The target is an HTH gntR-type domain-containing protein.

Target sequence: MVTLDPKDGRPLYLQIVDEVRRALVVGSLRPEDPLPSVRELAAQLVVNPRTVSQAYGELERQGVVYVRRGQGTFVSADAQPDRKERRALAREVARRALREAWRNGVGMEELVKSIREVAQEEGEPSGDAAGQGEKE

Starting nanobody, numbered sequentially along the chain: EVQLVESGGGLVQPGGSLRLSCAASVFIFPVWTMHWVRQAPGKGLEWIGRIRLTGTASYAPSLKSLVTISRDNSKNTLYLQMNSLRAEDTATYYCVRWMGEYYIGGMDHWGQGTTVTVSS

Co-folded model of the target and the binder:
Amino acid sequence: MVTLDPKDGRPLYLQIVDEVRRALVVGSLRPEDPLPSVRELAAQLVVNPRTVSQAYGELERQGVVYVRRGQGTFVSADAQPDRKERRALAREVARRALREAWRNGVGMEELVKSIREVAQEEGEPSGDAAGQGEKE
Amino acid sequence: EVQLVESGGGLVQPGGSLRLSCAASVFIFPVWTMHWVRQAPGKGLEWIGRIRLTGTASYAPSLKSLVTISRDNSKNTLYLQMNSLRAEDTATYYCVRWMGEYYIGGMDHWGQGTTVTVSS
Repeated sequence: MVTLDPKDGRPLYLQIVDEVRRALVVGSLRPEDPLPSVRELAAQLVVNPRTVSQAYGELERQGVVYVRRGQGTFVSADAQPDRKERRALAREVARRALREAWRNGVGMEELVKSIREVAQEEGEPSGDAAGQGEKE
Repeated sequence: EVQLVESGGGLVQPGGSLRLSCAASVFIFPVWTMHWVRQAPGKGLEWIGRIRLTGTASYAPSLKSLVTISRDNSKNTLYLQMNSLRAEDTATYYCVRWMGEYYIGGMDHWGQGTTVTVSS
């Protein structure tokens, strides 16, 4: 079973790098979390272990992960998305929402009002909180 | 594209137990926090719990004593063990990979679900 996007034209190791970084951005992966071993991940993704090793090496060079001798690869204590990254993602999401609203004849005031109403109904008034989830 | 396939649902008697499975593919399952949610007929979605890559799980307070979430990262499989089942646990159960929001209502990756019916 292919576990990476076959339509993505980028080298496989960069696809792995980006997925690990995305997991970190959304809070799925946190500082000091263990990553799968190179062998385990290569088997799961059906890729050459060298590809995973290359991805882990790139993540290490970026400061996202580090190696604990004899224990494997871990997310760096300092590996947090910076404020610019979060803002860029938020702006991209907002841009998509506005285009969809415009296509359907929904004005900006109505969209914002509806977003607030839906957020209140689901009990999540801020974008950082999960009403059902644990926090660090 | 991300694929999540739930299984293990069926008819059970009140007080019984059931183990649901979720087979995951087309993403790096071992680095993702996974969630279980359910929807009873005519009702909204209810969050059951989540499990981190490390095996650390968190549950909705009302379900904490009745369910256990586990995962096998080597098999890309997520599990939900349910015990002491009641009629109110009748629902379609979904596994979910959440992408950047902690709300269930956003752009999500989840499967078609597996149905559990608790009936005497």

All structures and binding changes here are computed, not measured in the lab.

Thr33Ser, in the binder's CDR1: keep or toss? Either, as predicted binding is about the same, and the parent sequence stands. Thr33 rests against target Ser28 and hydrogen bonds to it through both side chain and backbone. In a shifted pose, serine keeps only the bond from its own backbone, suggesting that the threonine side chain adds little.

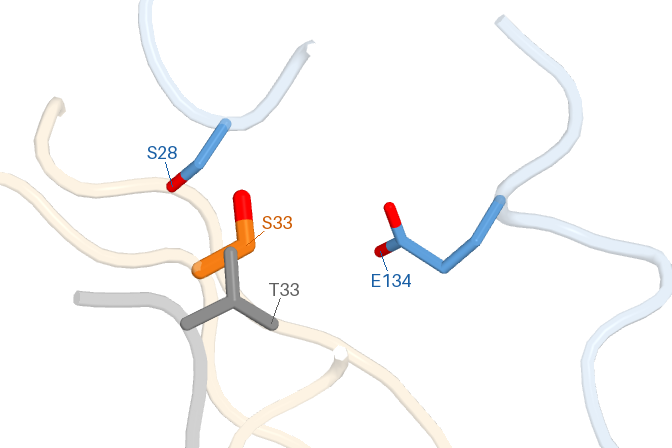
Thr33Ser beside target Ser28 and Glu134, with the old side chain gray, the new one orange and target residues blue. In every panel, a dashed line is a polar contact in that particular model; a bond that most other predictions lack is treated as absent in the text.

How does Val31Asp alter the way CDR1 recognises the target? Predicted recognition worsens sharply. Val31 makes a backbone hydrogen bond to target Ser28, whereas the mutant cannot be placed reliably. The surrounding surface is largely nonpolar, so the likely cost is burying a charge.

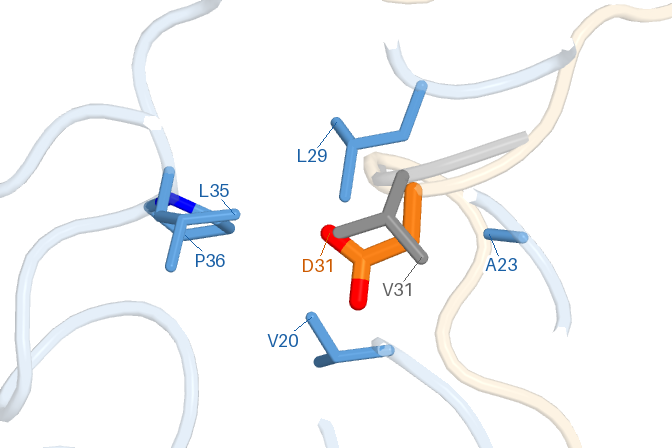
Val31Asp laid onto the parent's pose, near target Val20, Leu29, Leu35 and Pro36.

Is the Phe27His mutant predicted to strengthen or weaken binding? To weaken it greatly. Phe27, in CDR1, pairs backbone to backbone with target Thr3, and with histidine no dependable pose emerges. Histidine could make the same bond, so that contact does not explain the loss.

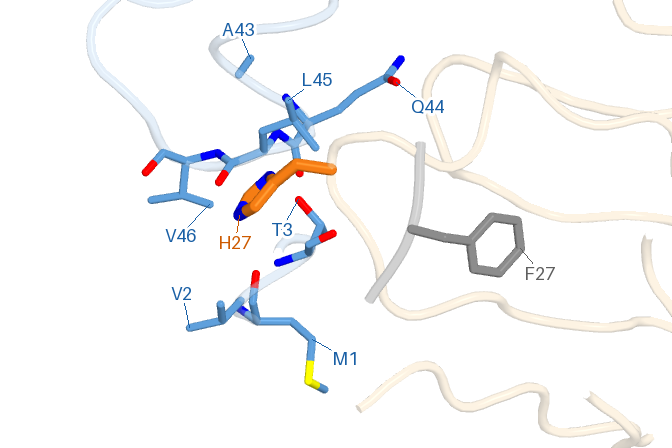
Phe27His laid onto the parent's pose, near target Thr3, Leu45 and Val46.

Is it true that Ile28Asn would leave binding unaffected? No, predicted binding drops steeply. Ile28, also in CDR1, lies against target Ile16 and Glu19, with its backbone bonded to the latter. The mutant's placement is uncertain, perhaps because a polar amide is a poor substitute for hydrocarbon packing.

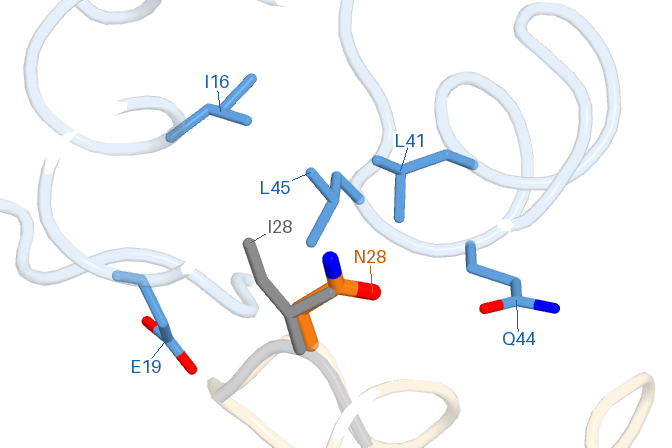
Ile28Asn laid onto the parent's pose, near target Ile16, Glu19 and Leu45.

If Trp32Tyr were adopted, would it be worth keeping? No, modelled binding declines severely. From CDR1, Trp32 hydrogen bonds to target Glu19 and spreads across Arg22, Ala23, Val26 and Ser28. Tyrosine yields no trustworthy pose; its smaller ring probably cannot both cover this helix face and reach the glutamate.

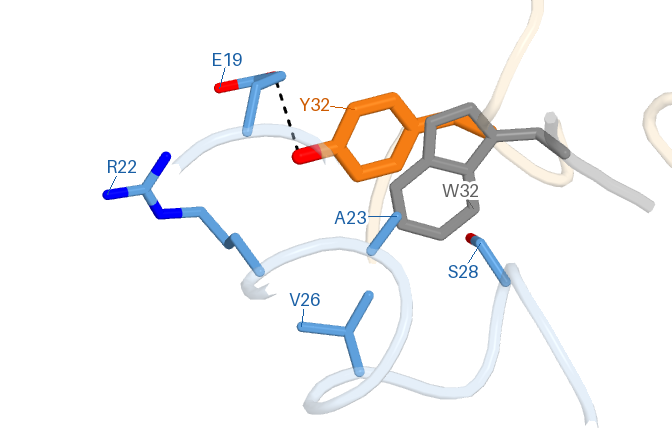
Trp32Tyr with target Glu19, Arg22, Ala23 and Val26.

Val31Phe: keep or toss? Keep; predicted binding improves, and this becomes the parent sequence. The backbone bond to target Ser28 survives, and the ring adds packing against Ile16, Glu19, Val20, Leu35, Pro36 and Leu41. The pose moves and binder Pro30 leaves target Gln44, but filling a mostly hydrophobic pocket appears to outweigh that loss.

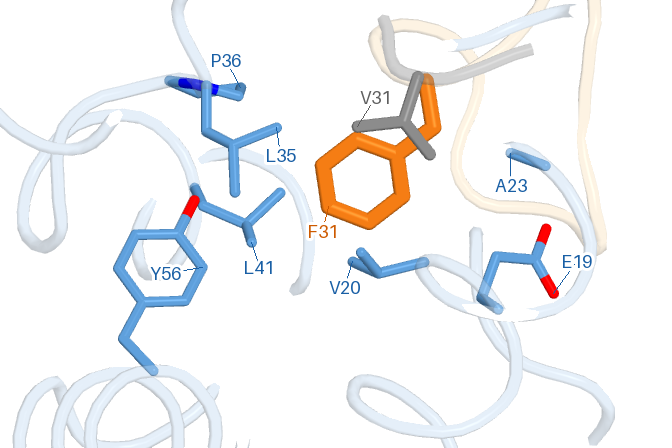
Val31Phe among target Val20, Leu35, Pro36 and Leu41.

How do Phe31Tyr, Thr33Val and Arg52Lys together alter recognition? It is predicted to become far worse. In a shifted pose, Tyr31 retains the pocket contacts and adds a hydrogen bond to target Tyr56, while Val33 keeps the backbone bond to target Ser28 and leans on it. In CDR2, Lys52 loses arginine's salt bridge to target Asp33 and its packing against Arg30. That loss is a plausible cause, though no substitution is tested alone.

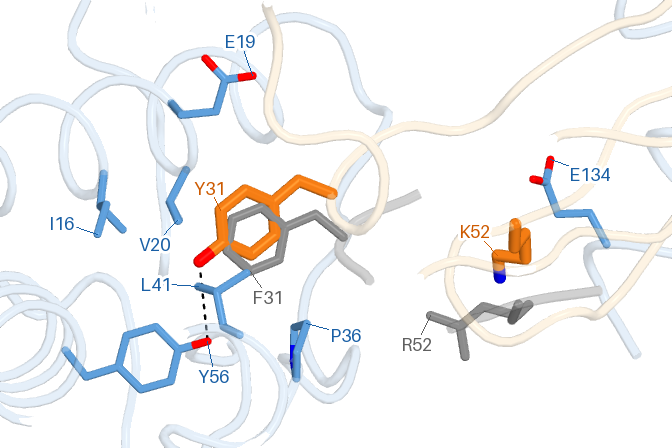
Phe31Tyr and Arg52Lys, with target Val20, Pro36, Tyr56 and Glu134.

Is the mutant combining Ser58Asp, Trp98Glu and Gly105Lys predicted to strengthen or weaken binding? To strengthen it, so all three enter the parent sequence. None of the old residues has a lasting target contact, nor does Asp58 in CDR2. As the pose adjusts, CDR3 makes light contact: Glu98 grazes target Val26 and Ser28, Lys105 brushes target Glu122, and Tyr103 settles against target Pro125. Better charge matching may contribute, but the credit belongs to the group.

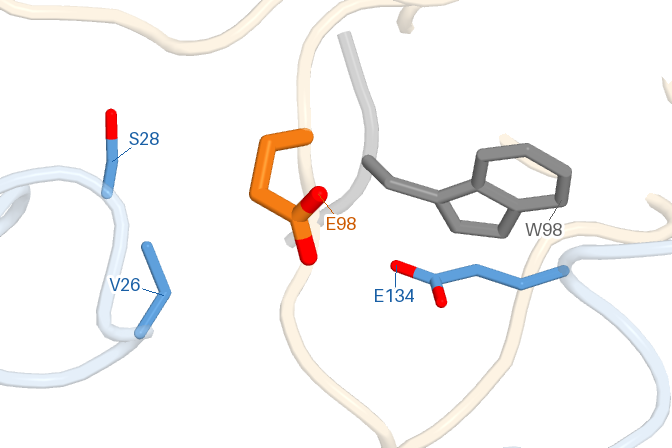
Trp98Glu near target Val26, Ser28 and Glu134, with the old binder laid onto the new pose.

Would Val26Gly, Trp32Tyr and Ile104Asp leave binding unaffected? No, computed binding falls a long way, with no reliable pose. In the parent, Val26 bonds to the backbone of target Val2 and contacts Asp5, Trp32 covers its helix face, and Ile104 has no regular partner. Trp32Tyr was damaging alone and may suffice here, leaving the other two unjudged.

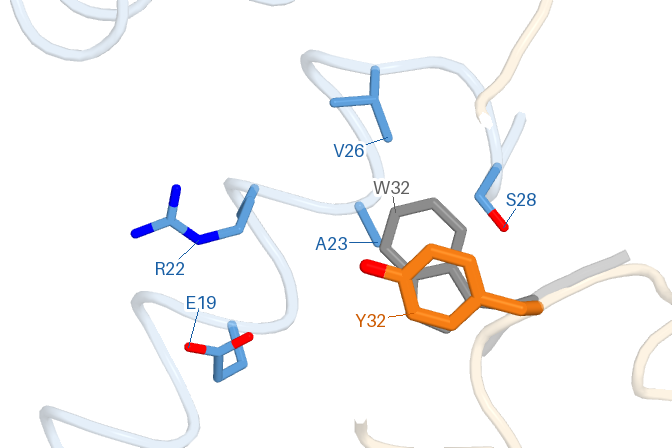
The Trp32Tyr substitution of this mutant, beside target Glu19, Arg22 and Val26.

Would Tyr102Asn, in CDR3, be worth keeping? Not especially; predicted binding hardly changes, and the parent sequence stays. Tyr102 only skims target Pro125 and Ser126. Asparagine sits against that proline while binder Tyr103 loses it, which looks like an even trade.

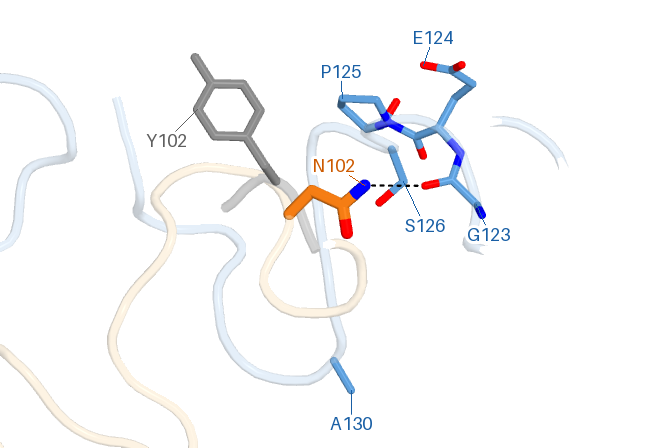
Tyr102Asn near target Glu124, Pro125 and Ser126.

Pro30Val, in CDR1: keep or toss? Keep; modelled binding improves, and valine joins the parent sequence. Both residues lie against target Pro36, so the contacts do not explain the gain. Removing proline's backbone constraint might let the loop settle more comfortably.

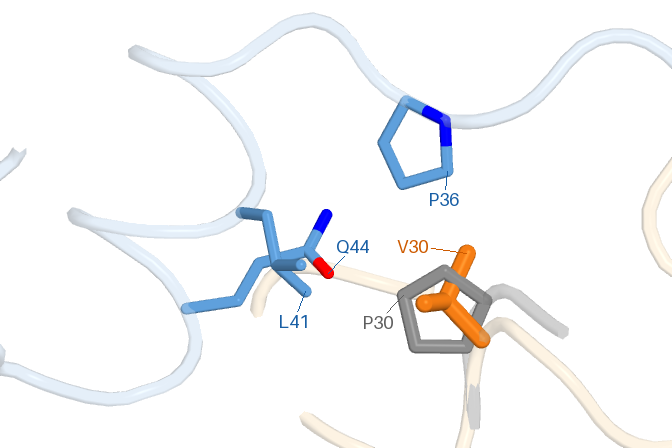
Pro30Val with target Pro36, Leu41 and Gln44.

How does Arg52Thr alter recognition? It worsens in the prediction. Arg52 forms a salt bridge with target Asp33, bonds to the backbone of Ser28 and lies along Arg30. The short, neutral threonine maintains none of this. These interactions seem worth more than relief from repulsion between the two arginines.

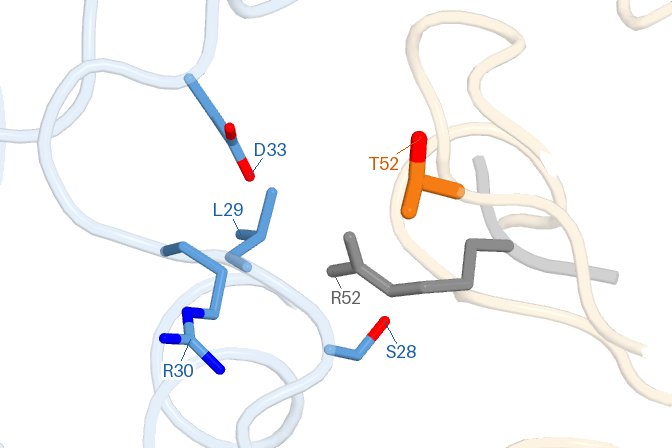
Arg52Thr with target Ser28, Arg30 and Asp33.

Are Phe27Trp, Tyr103Phe and Gly106Ile together predicted to strengthen or weaken binding? To weaken it greatly. Trp27 loses the backbone pairing with target Thr3 and only grazes Glu19, and binder Val26 leaves target Asp5, although Trp32 gains contact with target Ser28. Phe103 gives up tyrosine's faint contacts, and position 106 remains without a partner. Disturbance of early CDR1 is a reasonable suspect, but the effects cannot be separated.

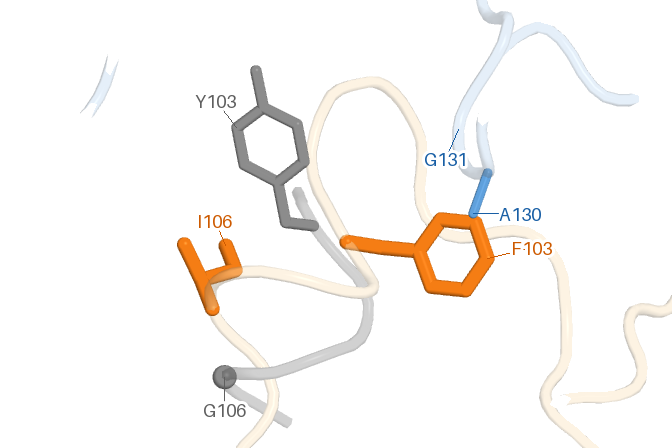
Tyr103Phe and Gly106Ile near target Ala130 and Gly131, with the old binder laid onto the new pose.

Is it true that Glu98Ser would leave binding unaffected? No, binding is expected to drop. In the current parent, Glu98 rests against target Ser28, while serine holds no stable contact. Reach may be what matters, although the negative charge disappears too.

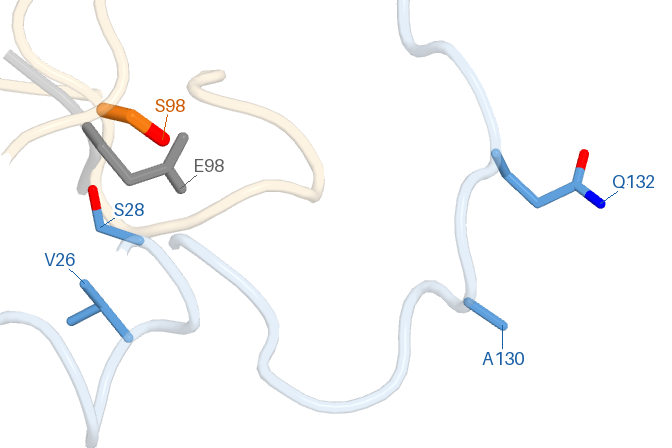
Glu98Ser with target Val26, Ser28 and Gln132.

If Ile28Leu were adopted, would it be worth keeping? No, predicted binding declines. Leucine preserves the contacts with target Leu4, Ile16, Glu19 and Leu45 and even adds Thr3, but binder Phe31 loses its packing against target Glu19. Different branching may unsettle the neighbouring fit, so hydrophobicity alone seems insufficient here.

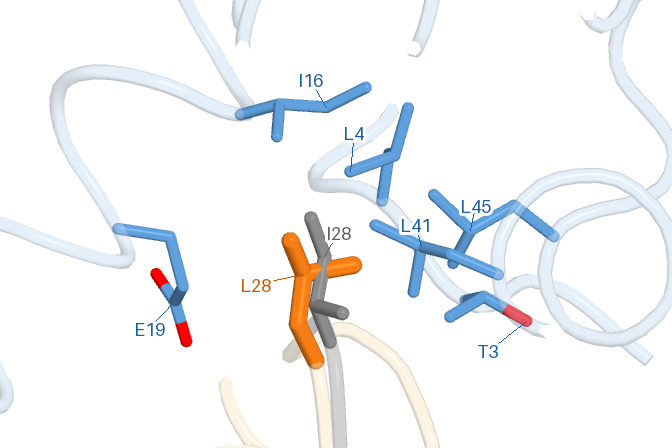
Ile28Leu among target Thr3, Leu4, Ile16, Glu19 and Leu45.

Thr33Lys: keep or toss? Toss; computed binding is much worse. Lysine retains the backbone bond to target Ser28, and both it and binder Trp32 now press against that serine. It also bonds to the backbone of target Gly27, but brings positive charge close to Arg30. Binder Arg50 no longer lies near that arginine, and binder Arg52 loses both its packing there and its bond to target Ser28. Repulsion and crowding probably outweigh the new contacts.

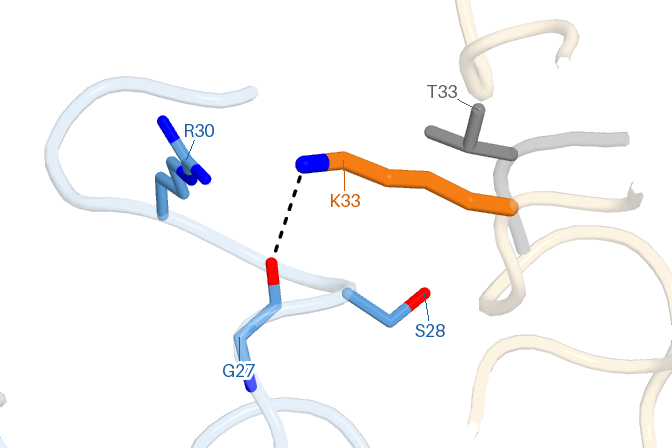
Thr33Lys with target Gly27, Ser28 and Arg30.

The best design overall carries Pro30Val, Val31Phe, Ser58Asp, Trp98Glu and Gly105Lys. Its predicted binding is far better than that of the starting nanobody, and its interface is modelled with confidence.

Final sequence: EVQLVESGGGLVQPGGSLRLSCAASVFIFVFWTMHWVRQAPGKGLEWIGRIRLTGTADYAPSLKSLVTISRDNSKNTLYLQMNSLRAEDTATYYCVREMGEYYIKGMDHWGQGTTVTVSS

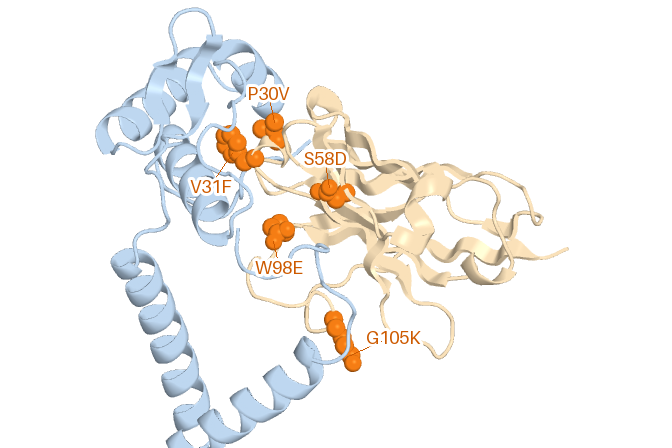
The final complex, with the target pale blue, the binder pale orange and side chains that differ from the start as orange spheres.

Against this target, the predictions favor an interface carried by CDR1. They prefer phenylalanine at 27, isoleucine at 28 against target Leu4, Ile16 and Leu45, and valine over proline at 30. Position 31 does best with phenylalanine in the pocket lined by target Val20, Leu35, Pro36 and Leu41. Position 32 favors tryptophan along the target helix from Glu19 to Val26, and 33 suits a small residue such as threonine or serine. Support comes from binder Arg52 reaching target Asp33 and binder Glu98 reaching target Ser28, while position 102 appears more tolerant.

The same predictions argue against aspartate at 31, histidine at 27, asparagine or even leucine at 28, a smaller ring at 32, short side chains at 52 or 98, and a long, positively charged side chain at 33 beside target Arg30.